The target is a bacterial polymerase beta nucleotidyltransferase domain-containing protein.

Target sequence: MRYRQTVLEREDEFMVKQYAMKALKKLRELLVRNFPEYVDRVILYGSQIDGKSKDYSDYDILVILKKPYDWKLKNEIYDKTWEIDFEYDILTDIRLISDYELETVKGKQSFISDALERGIVL

Starting nanobody, numbered sequentially along the chain: DVQLVESGGGVVQPGGSLRLSCVASGYTFSIWGMGWYRQAPGKEREKVAHILADGSTYYADSAKGRFTISRDESKNTVYLQMNSLRPEDTAAYYCRAFFWDDDRLYWGQGTLVTVSS

The two are predicted to dock like this:
């Protein structure tokens, strides 16, 4: 009985936004399909992980890229994320970083550490 | 620094029209993707319309047929033409955009639209 209660509480914490997780997994699939040479990982992080986000459905997403990227690629990725935002009626906040940049000062920003240590890889 | 400044809000009668503008400033880069959002008192912020970098447009069901999003790249400005306004369109309207120097989304400070008799 206690085991089942604990399991349900953990499942509820991970499934607080079950509809949103479905949308975010579709986002990952879309990004990998359209940018297979670039997309490494798509990570959900921030307040949505612990179920404490209550004000709006803003989802913090880190997209890790295998290669350096330019403004055209950034633009194409953001356009795809906005397609998902609109189709699933969610609000995402997308950040990009390349594998190369992870080894620089950009990779030392606190949101990067949060995503890599506590994030959900989609 | 980068700023998004909305204007064009005001008080109108039901059935009236307003045109909102969102001007991006700070850098000379083109606006690529922009969206209009709104928030009525006590409600969650909701999407109204998006114009993507490739020019594609998307509208919420509540806006389809009444609102038109458009872009003037030479002025770094995105517009929302709102026609056939209803009391339920009363909200603060915000624009949201990406800029190329930053890995960030930016929000404007909002412009108030009130539709009342």
């Amino acid at each position: 009985m206690r085991y089942r209660q604990t399991v349900l509480e953990r499942e509820d914490e991970f499934m607080v936004k079950q509809y949103a997780m479905k949308a975010l997994k579709k986002l990952r699939e879309l990004l990998v399909r359209n940018f297979p040479e670039y997309v490494d990982r798509v990570i959900l992080y921030g307040s949505q992980i612990d179920g404490k986000s209550k004000d709006y459905s803003d989802y913090d997403i880190l997209v890790i890229l295998k290669k350096p990227y330019d403004w055209k690629l950034k633009n194409e990725i953001y356009d795809k994320t906005w397609e998902i935002d609109f189709e699933y009626d969610i609000l995402t906040d997308i950040r990009l970083i390349s594998d190369y940049e992870l080894e620089t000062v950009k990779g030392k920003q606190s949101f990067i550490s949060d995503a890599l240590e506590r994030g959900i890889v989609l | 620094d980068v700023q998004l400044v909305e204007s064009g809000g005001g008080v109108v009668q039901p059935g009236g029209s307003l045109r909102l503008s969102c001007v991006a400033s700070g850098y000379t880069f083109s606006i690529w993707g922009m969206g209009w959002y709104r928030q009525a008192p006590g409600k969650e912020r909701e999407k109204v319309a998006h114009i993507l970098a490739d020019g594609s447009t998307y509208y919420a069901d509540s806006a389809k047929g009444r609102f038109t999003i458009s872009r003037d790249e030479s002025k770094n400005t995105v517009y929302l033409q709102m026609n056939s306004l209803r009391p339920e369109d009363t909200a603060a309207y915000y624009c949201r955009a990406f800029f190329w120097d930053d890995d960030r989304l930016y929000w404007g400070q909002g412009t108030l639209v009130t539709v009342s008799s």

All structures and binding outcomes here are computed predictions, not experimental measurements.

Trial 1, M34->A + W100->P, ranks higher than the starting design and becomes the template. In CDR3, proline keeps the tryptophan's contact with target W71 and its backbone hydrogen bond to target K74, and now also packs against K74. CDR1 position 34 only grazes target W82 with either side chain. Binder R96 gains a salt bridge to target D85, though neither mutation can be credited alone.

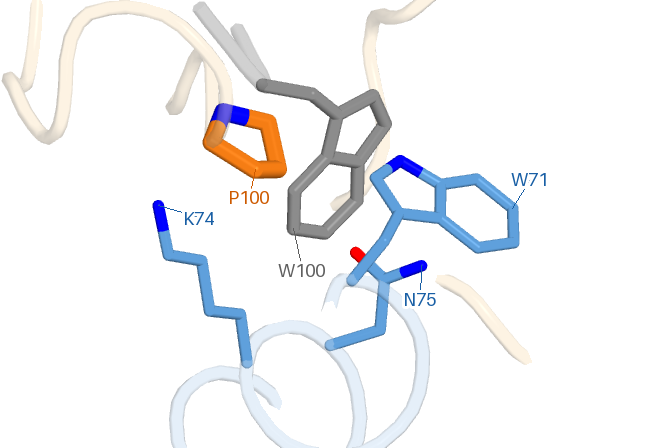
W100->P near target W71, K74 and N75, with the old side chain gray, the new one orange and target residues blue. These views use one predicted model apiece and draw its polar contacts as dashes; the discussion ignores those that don't recur across predictions.

Trial 2, L52->R + Y58->K + P100->E, is predicted to diminish binding. In CDR2, R52 forms salt bridges with target D79 and E83, but gives up leucine's packing on target W82 and sits near the like-charged target K80. K58 still meets target F86, while E100 loses contact with target W71. The lost nonpolar packing may outweigh the new charge pairs.

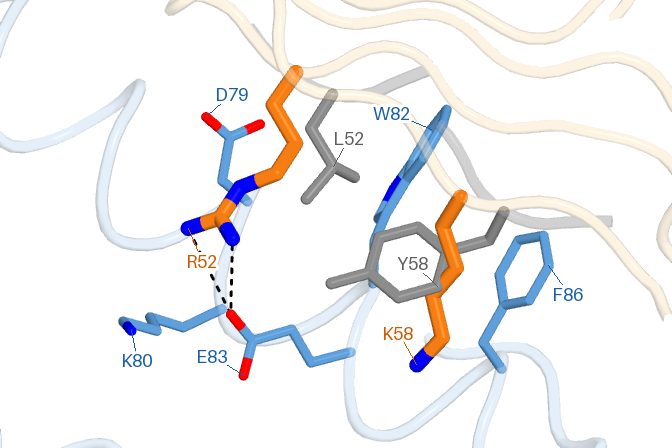
L52->R + Y58->K near target D79, K80, W82, E83 and F86.

In trial 3, Y58->I + F98->V leaves the ranking about level, and the template stays. I58 holds target F86 and adds E83, while CDR3's V98 holds target Y78 and adds W82. Binder R96 loses its contacts with target W82 and D85, possibly offsetting these gains. Neither aromatic ring appears essential.

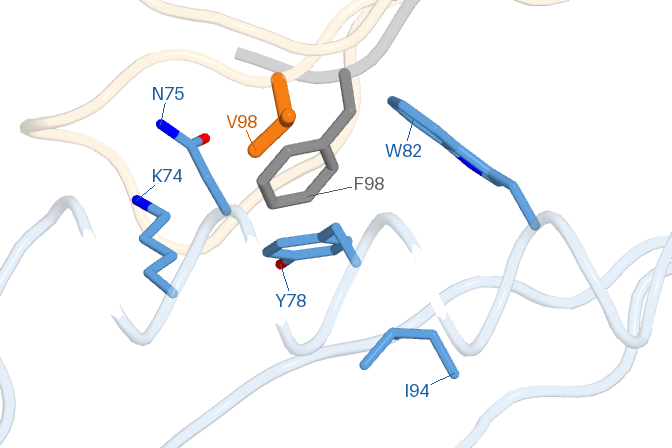
F98->V near target K74, N75, Y78, W82 and I94.

Trial 4, R96->S + F98->E + R104->P, ranks far lower, with no reliable binding pose. In the template, CDR3's R96 pairs with target D58 and D85, packs against target W82 and L91, and hydrogen-bonds to the target T92 backbone. Serine is probably too short for this role. Glutamate also puts a charge where F98 met target Y78, and proline removes the arginine that lay against target R95.

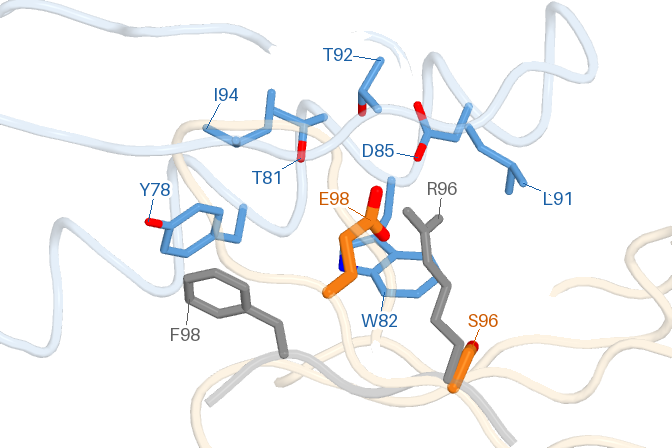
R96->S + F98->E, overlaid on the template's pose, near target Y78, W82, D85 and L91.

With W32->Y + Y58->H + R96->F, trial 5 is expected to be a much weaker binder, and no dependable complex emerges. Phenylalanine offers bulk but cannot replace R96's salt bridges. The changes to binder W32 and Y58, which rested on target W71 and F86 respectively, may also contribute.

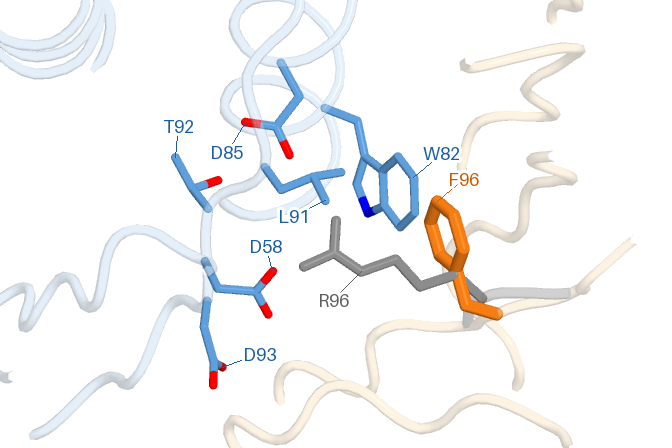
R96->F, overlaid on the template's pose, near target D58, W82, D85 and D93.

Trial 6, G33->P + D103->E + L105->N, ranks far higher and becomes the template. In CDR1, P33 packs against target W82, which glycine only brushed. In CDR3, the longer E103 makes a salt bridge to target K74 that D103 lacked in the previous template. N105 trades leucine's packing on target W82 and D93 for a hydrogen bond to D93, and binder R96 now pairs with that aspartate too. All three mutations plausibly help.

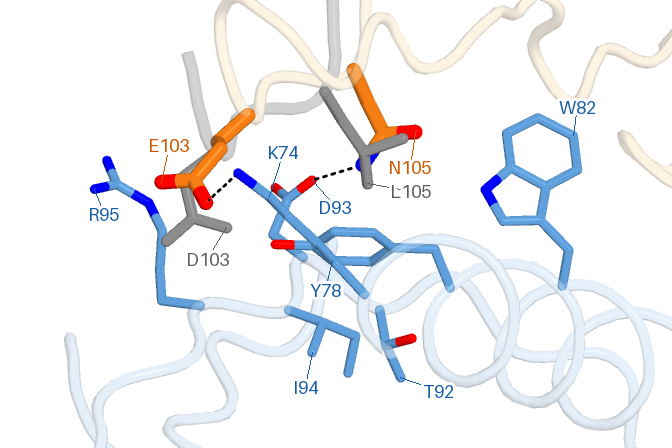
D103->E + L105->N near target K74, Y78, W82 and D93.

For trial 7, A34->Y + L52->R + F98->L, the modelled interaction gets much weaker, and the pose is uncertain. Binder L52 and F98 both packed against target W82, and tyrosine may crowd the space beside it that A34 left open. Since valine was tolerated at 98, losing that ring seems an insufficient explanation.

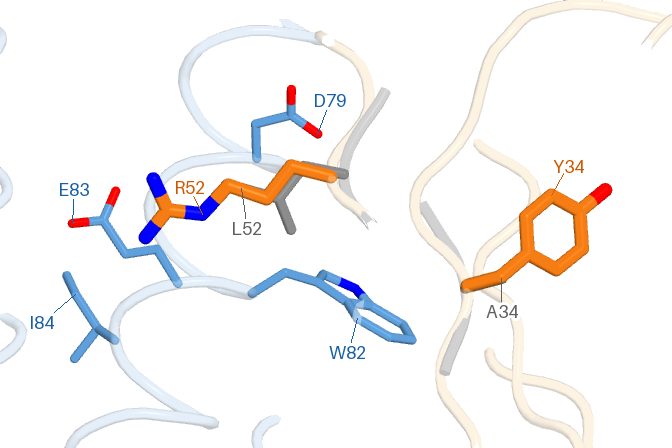
L52->R + A34->Y, overlaid on the template's pose, near target D79, W82 and E83.

Trial 8, H50->W + Y59->V + R96->N, ranks far worse and yields no trustworthy pose. CDR2's H50 lay against target W82 and F86 and hydrogen-bonded to the W82 backbone, a fit that tryptophan may be too large to keep. Asparagine lacks R96's charge and reach, while binder Y59 was only marginally in contact.

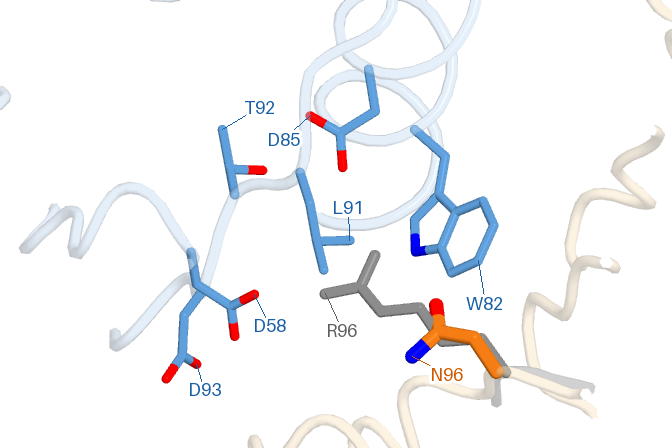
R96->N near target D58, W82, D85, L91 and D93.

Trial 9, Y59->R + R96->L + A97->L, is expected to be a weaker binder. L96 still packs against target W82, but the links to target D58, T92 and D93 disappear, as does binder N105's hydrogen bond to D93. Binder positions 59 and 97 make little contact before or after. Packing alone apparently replaces only part of the arginine's role.

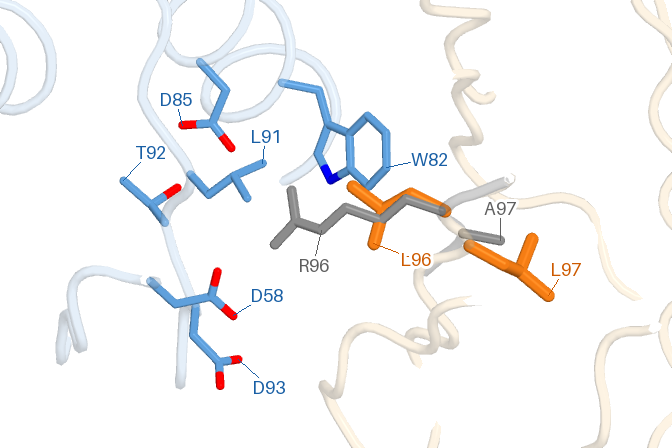
R96->L + A97->L near target D58, W82, T92 and D93.

In trial 10, G35->K + D54->Y + N105->V is predicted to diminish binding sharply, leaving no credible pose. Valine's side chain cannot hydrogen-bond to target D93 as N105 did. Lysine adds bulk and charge where G35 skimmed target W82, and tyrosine adds a ring where D54's backbone bonded to target D79. Any of these could be responsible.

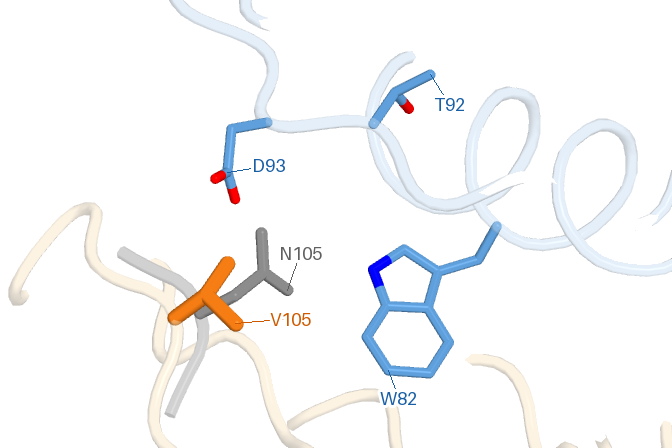
N105->V, overlaid on the template's pose, near target W82, T92 and D93.

Trial 11, A34->M + P100->L + N105->D, ranks much lower, again without a reliable complex. Aspartate replaces a hydrogen-bond donor with a negative charge beside target D93, which would plausibly repel it. Binder A34 and P100 had only glancing contacts, so those say little about the other two mutations.

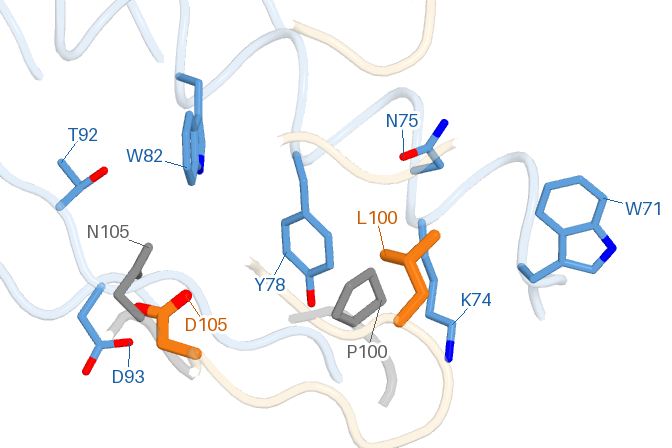
P100->L + N105->D near target W71, K74, N75 and D93.

The modelled interaction also gets much weaker with trial 12, L52->F + A53->F + F98->E, whose placement is uncertain. Two rings may overcrowd the spot where binder L52 packed against target D79 and A53's backbone bonded to it. Glutamate is also a poor chemical match for target Y78 and W82, which F98 covered.

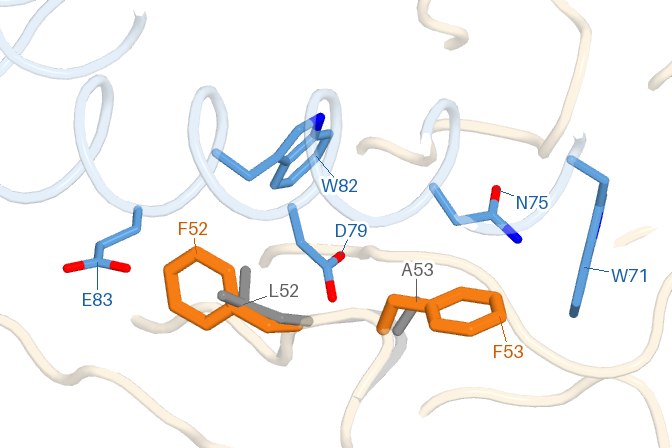
L52->F + A53->F, overlaid on the template's pose, near target N75, D79, W82 and E83.

Trial 13, L52->N + A97->Y, ranks lower. N52 keeps contact with target D79 and hydrogen-bonds to target E83, but leaves target W82, which Y97 only grazes, as alanine did. Binder H50 loses its bond to the W82 backbone, and binder R96 its salt bridge to target D93. The new polar contact apparently does not compensate.

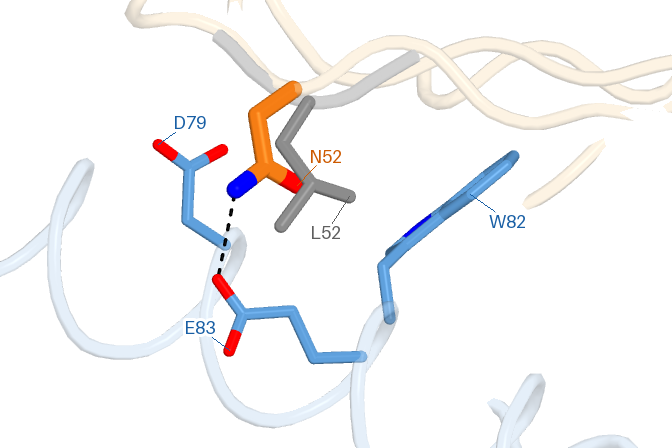
L52->N near target D79, W82 and E83.

Trial 14, A97->L + N105->P, is predicted to diminish binding greatly. Neither new residue keeps a steady contact, so the hydrogen bond to target D93 is gone. The binder shifts, and its K47 and H50 lose their bonds to the backbone of target F86 and W82, respectively. A97->L also appeared in the milder trial 9, which tentatively implicates the proline.

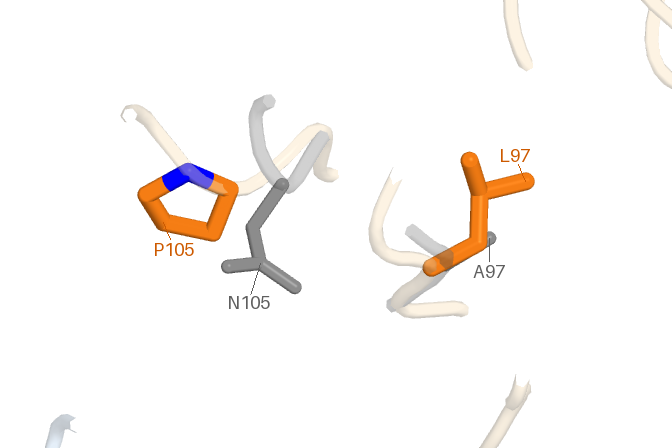
N105->P + A97->L, with the template binder overlaid on the variant's pose.

With F98->V + D102->I, trial 15 ranks about the same, so the template is kept. Valine covers target Y78 and W82 as phenylalanine did, and CDR3 position 102 has no lasting contact either way. Binder R96 loses its salt bridges to target D58 and D93 at no evident cost, suggesting that charge pairing is not its whole contribution.

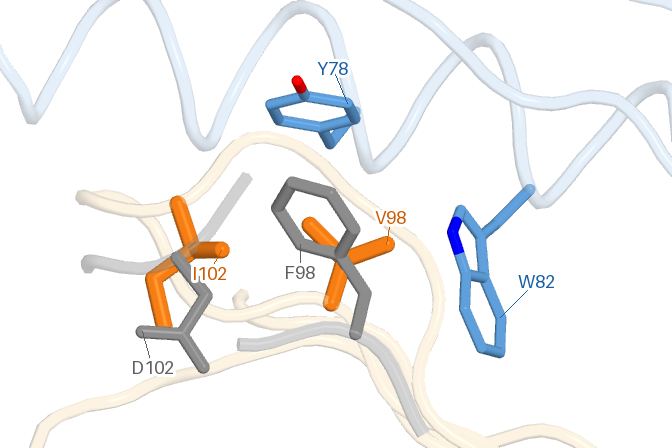
F98->V + D102->I near target Y78 and W82.

Trial 16, W32->G + D54->S + Y58->I, is predicted to boost binding and becomes the template. S54 keeps the backbone hydrogen bond to target D79 while removing a like charge beside it, a plausible source of the gain. I58 meets target E83 and F86 as tyrosine did, and binder W32 no longer had a steady contact to lose. Binder L52 moves from target W82 to E83.

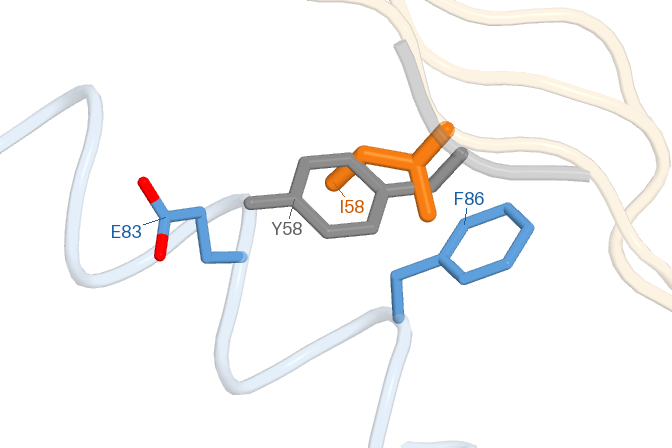
Y58->I near target E83 and F86.

Trial 17, L52->R + N105->S, ranks worse. R52 turns leucine's packing on target E83 into a salt bridge, but S105 loses the hydrogen bonds to target T92 and D93 and rests against target Y78 instead. The binder shifts, taking its P33 off target W82. Serine may be too short to hold asparagine's position.

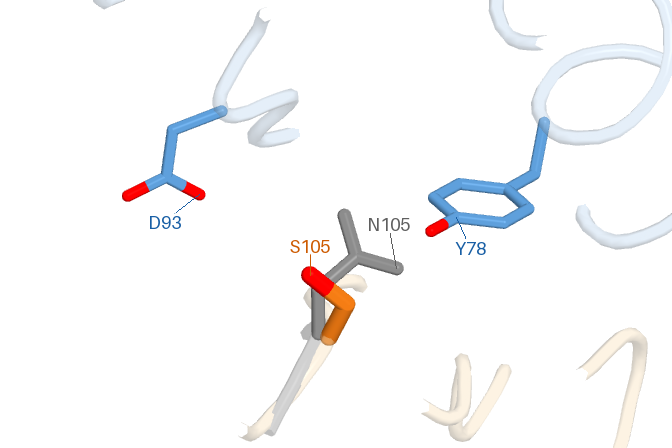
N105->S near target Y78 and D93, with the template binder overlaid on the variant's pose.

The best design is that of trial 16, carrying W32->G + G33->P + M34->A + D54->S + Y58->I + W100->P + D103->E + L105->N. It ranks far higher than the start, and its interface is predicted with confidence.

Final sequence: DVQLVESGGGVVQPGGSLRLSCVASGYTFSIGPAGWYRQAPGKEREKVAHILASGSTIYADSAKGRFTISRDESKNTVYLQMNSLRPEDTAAYYCRAFFPDDERNYWGQGTLVTVSS

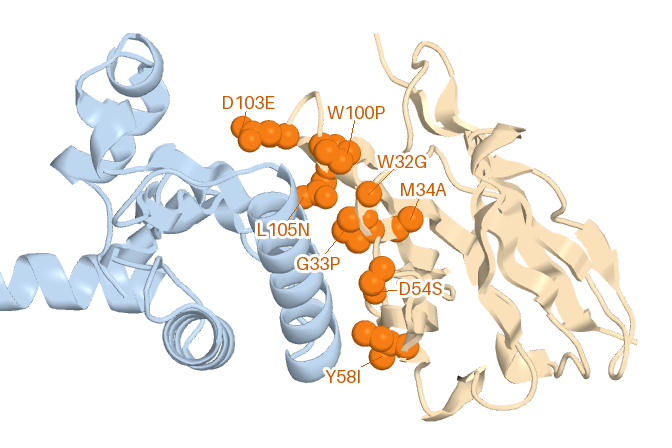
The final complex, with the target pale blue, the binder pale orange and side chains that differ from the start as orange spheres.

The predictions favor a binder that covers the target's helical aromatics, Y78, W82 and F86, with P33, H50, a nonpolar residue at 98 (phenylalanine or valine) and isoleucine or tyrosine at 58. Beside this patch, they favor R96 reaching target D58, D85 and D93, and N105 hydrogen-bonding to target T92 and D93. Binder E103 pairs with target K74, and P100 rests on target W71. Along target D79 and E83, the preferred residues are leucine at 52 and small, uncharged side chains at 53 and 54, whose backbones bond to D79. Framework residues complete the interface, with binder K47 pairing with target D89, and binder Y37 and W107 meeting target L91.

The predictions disfavor replacing binder R96, N105 or L52, even when the substitute at 52 adds salt bridges. They also disfavor a negative charge at 98 or 105, and added bulk at 34, 35, 50, 53 or 97. Every trial combined mutations, so these preferences are inferences rather than isolated effects.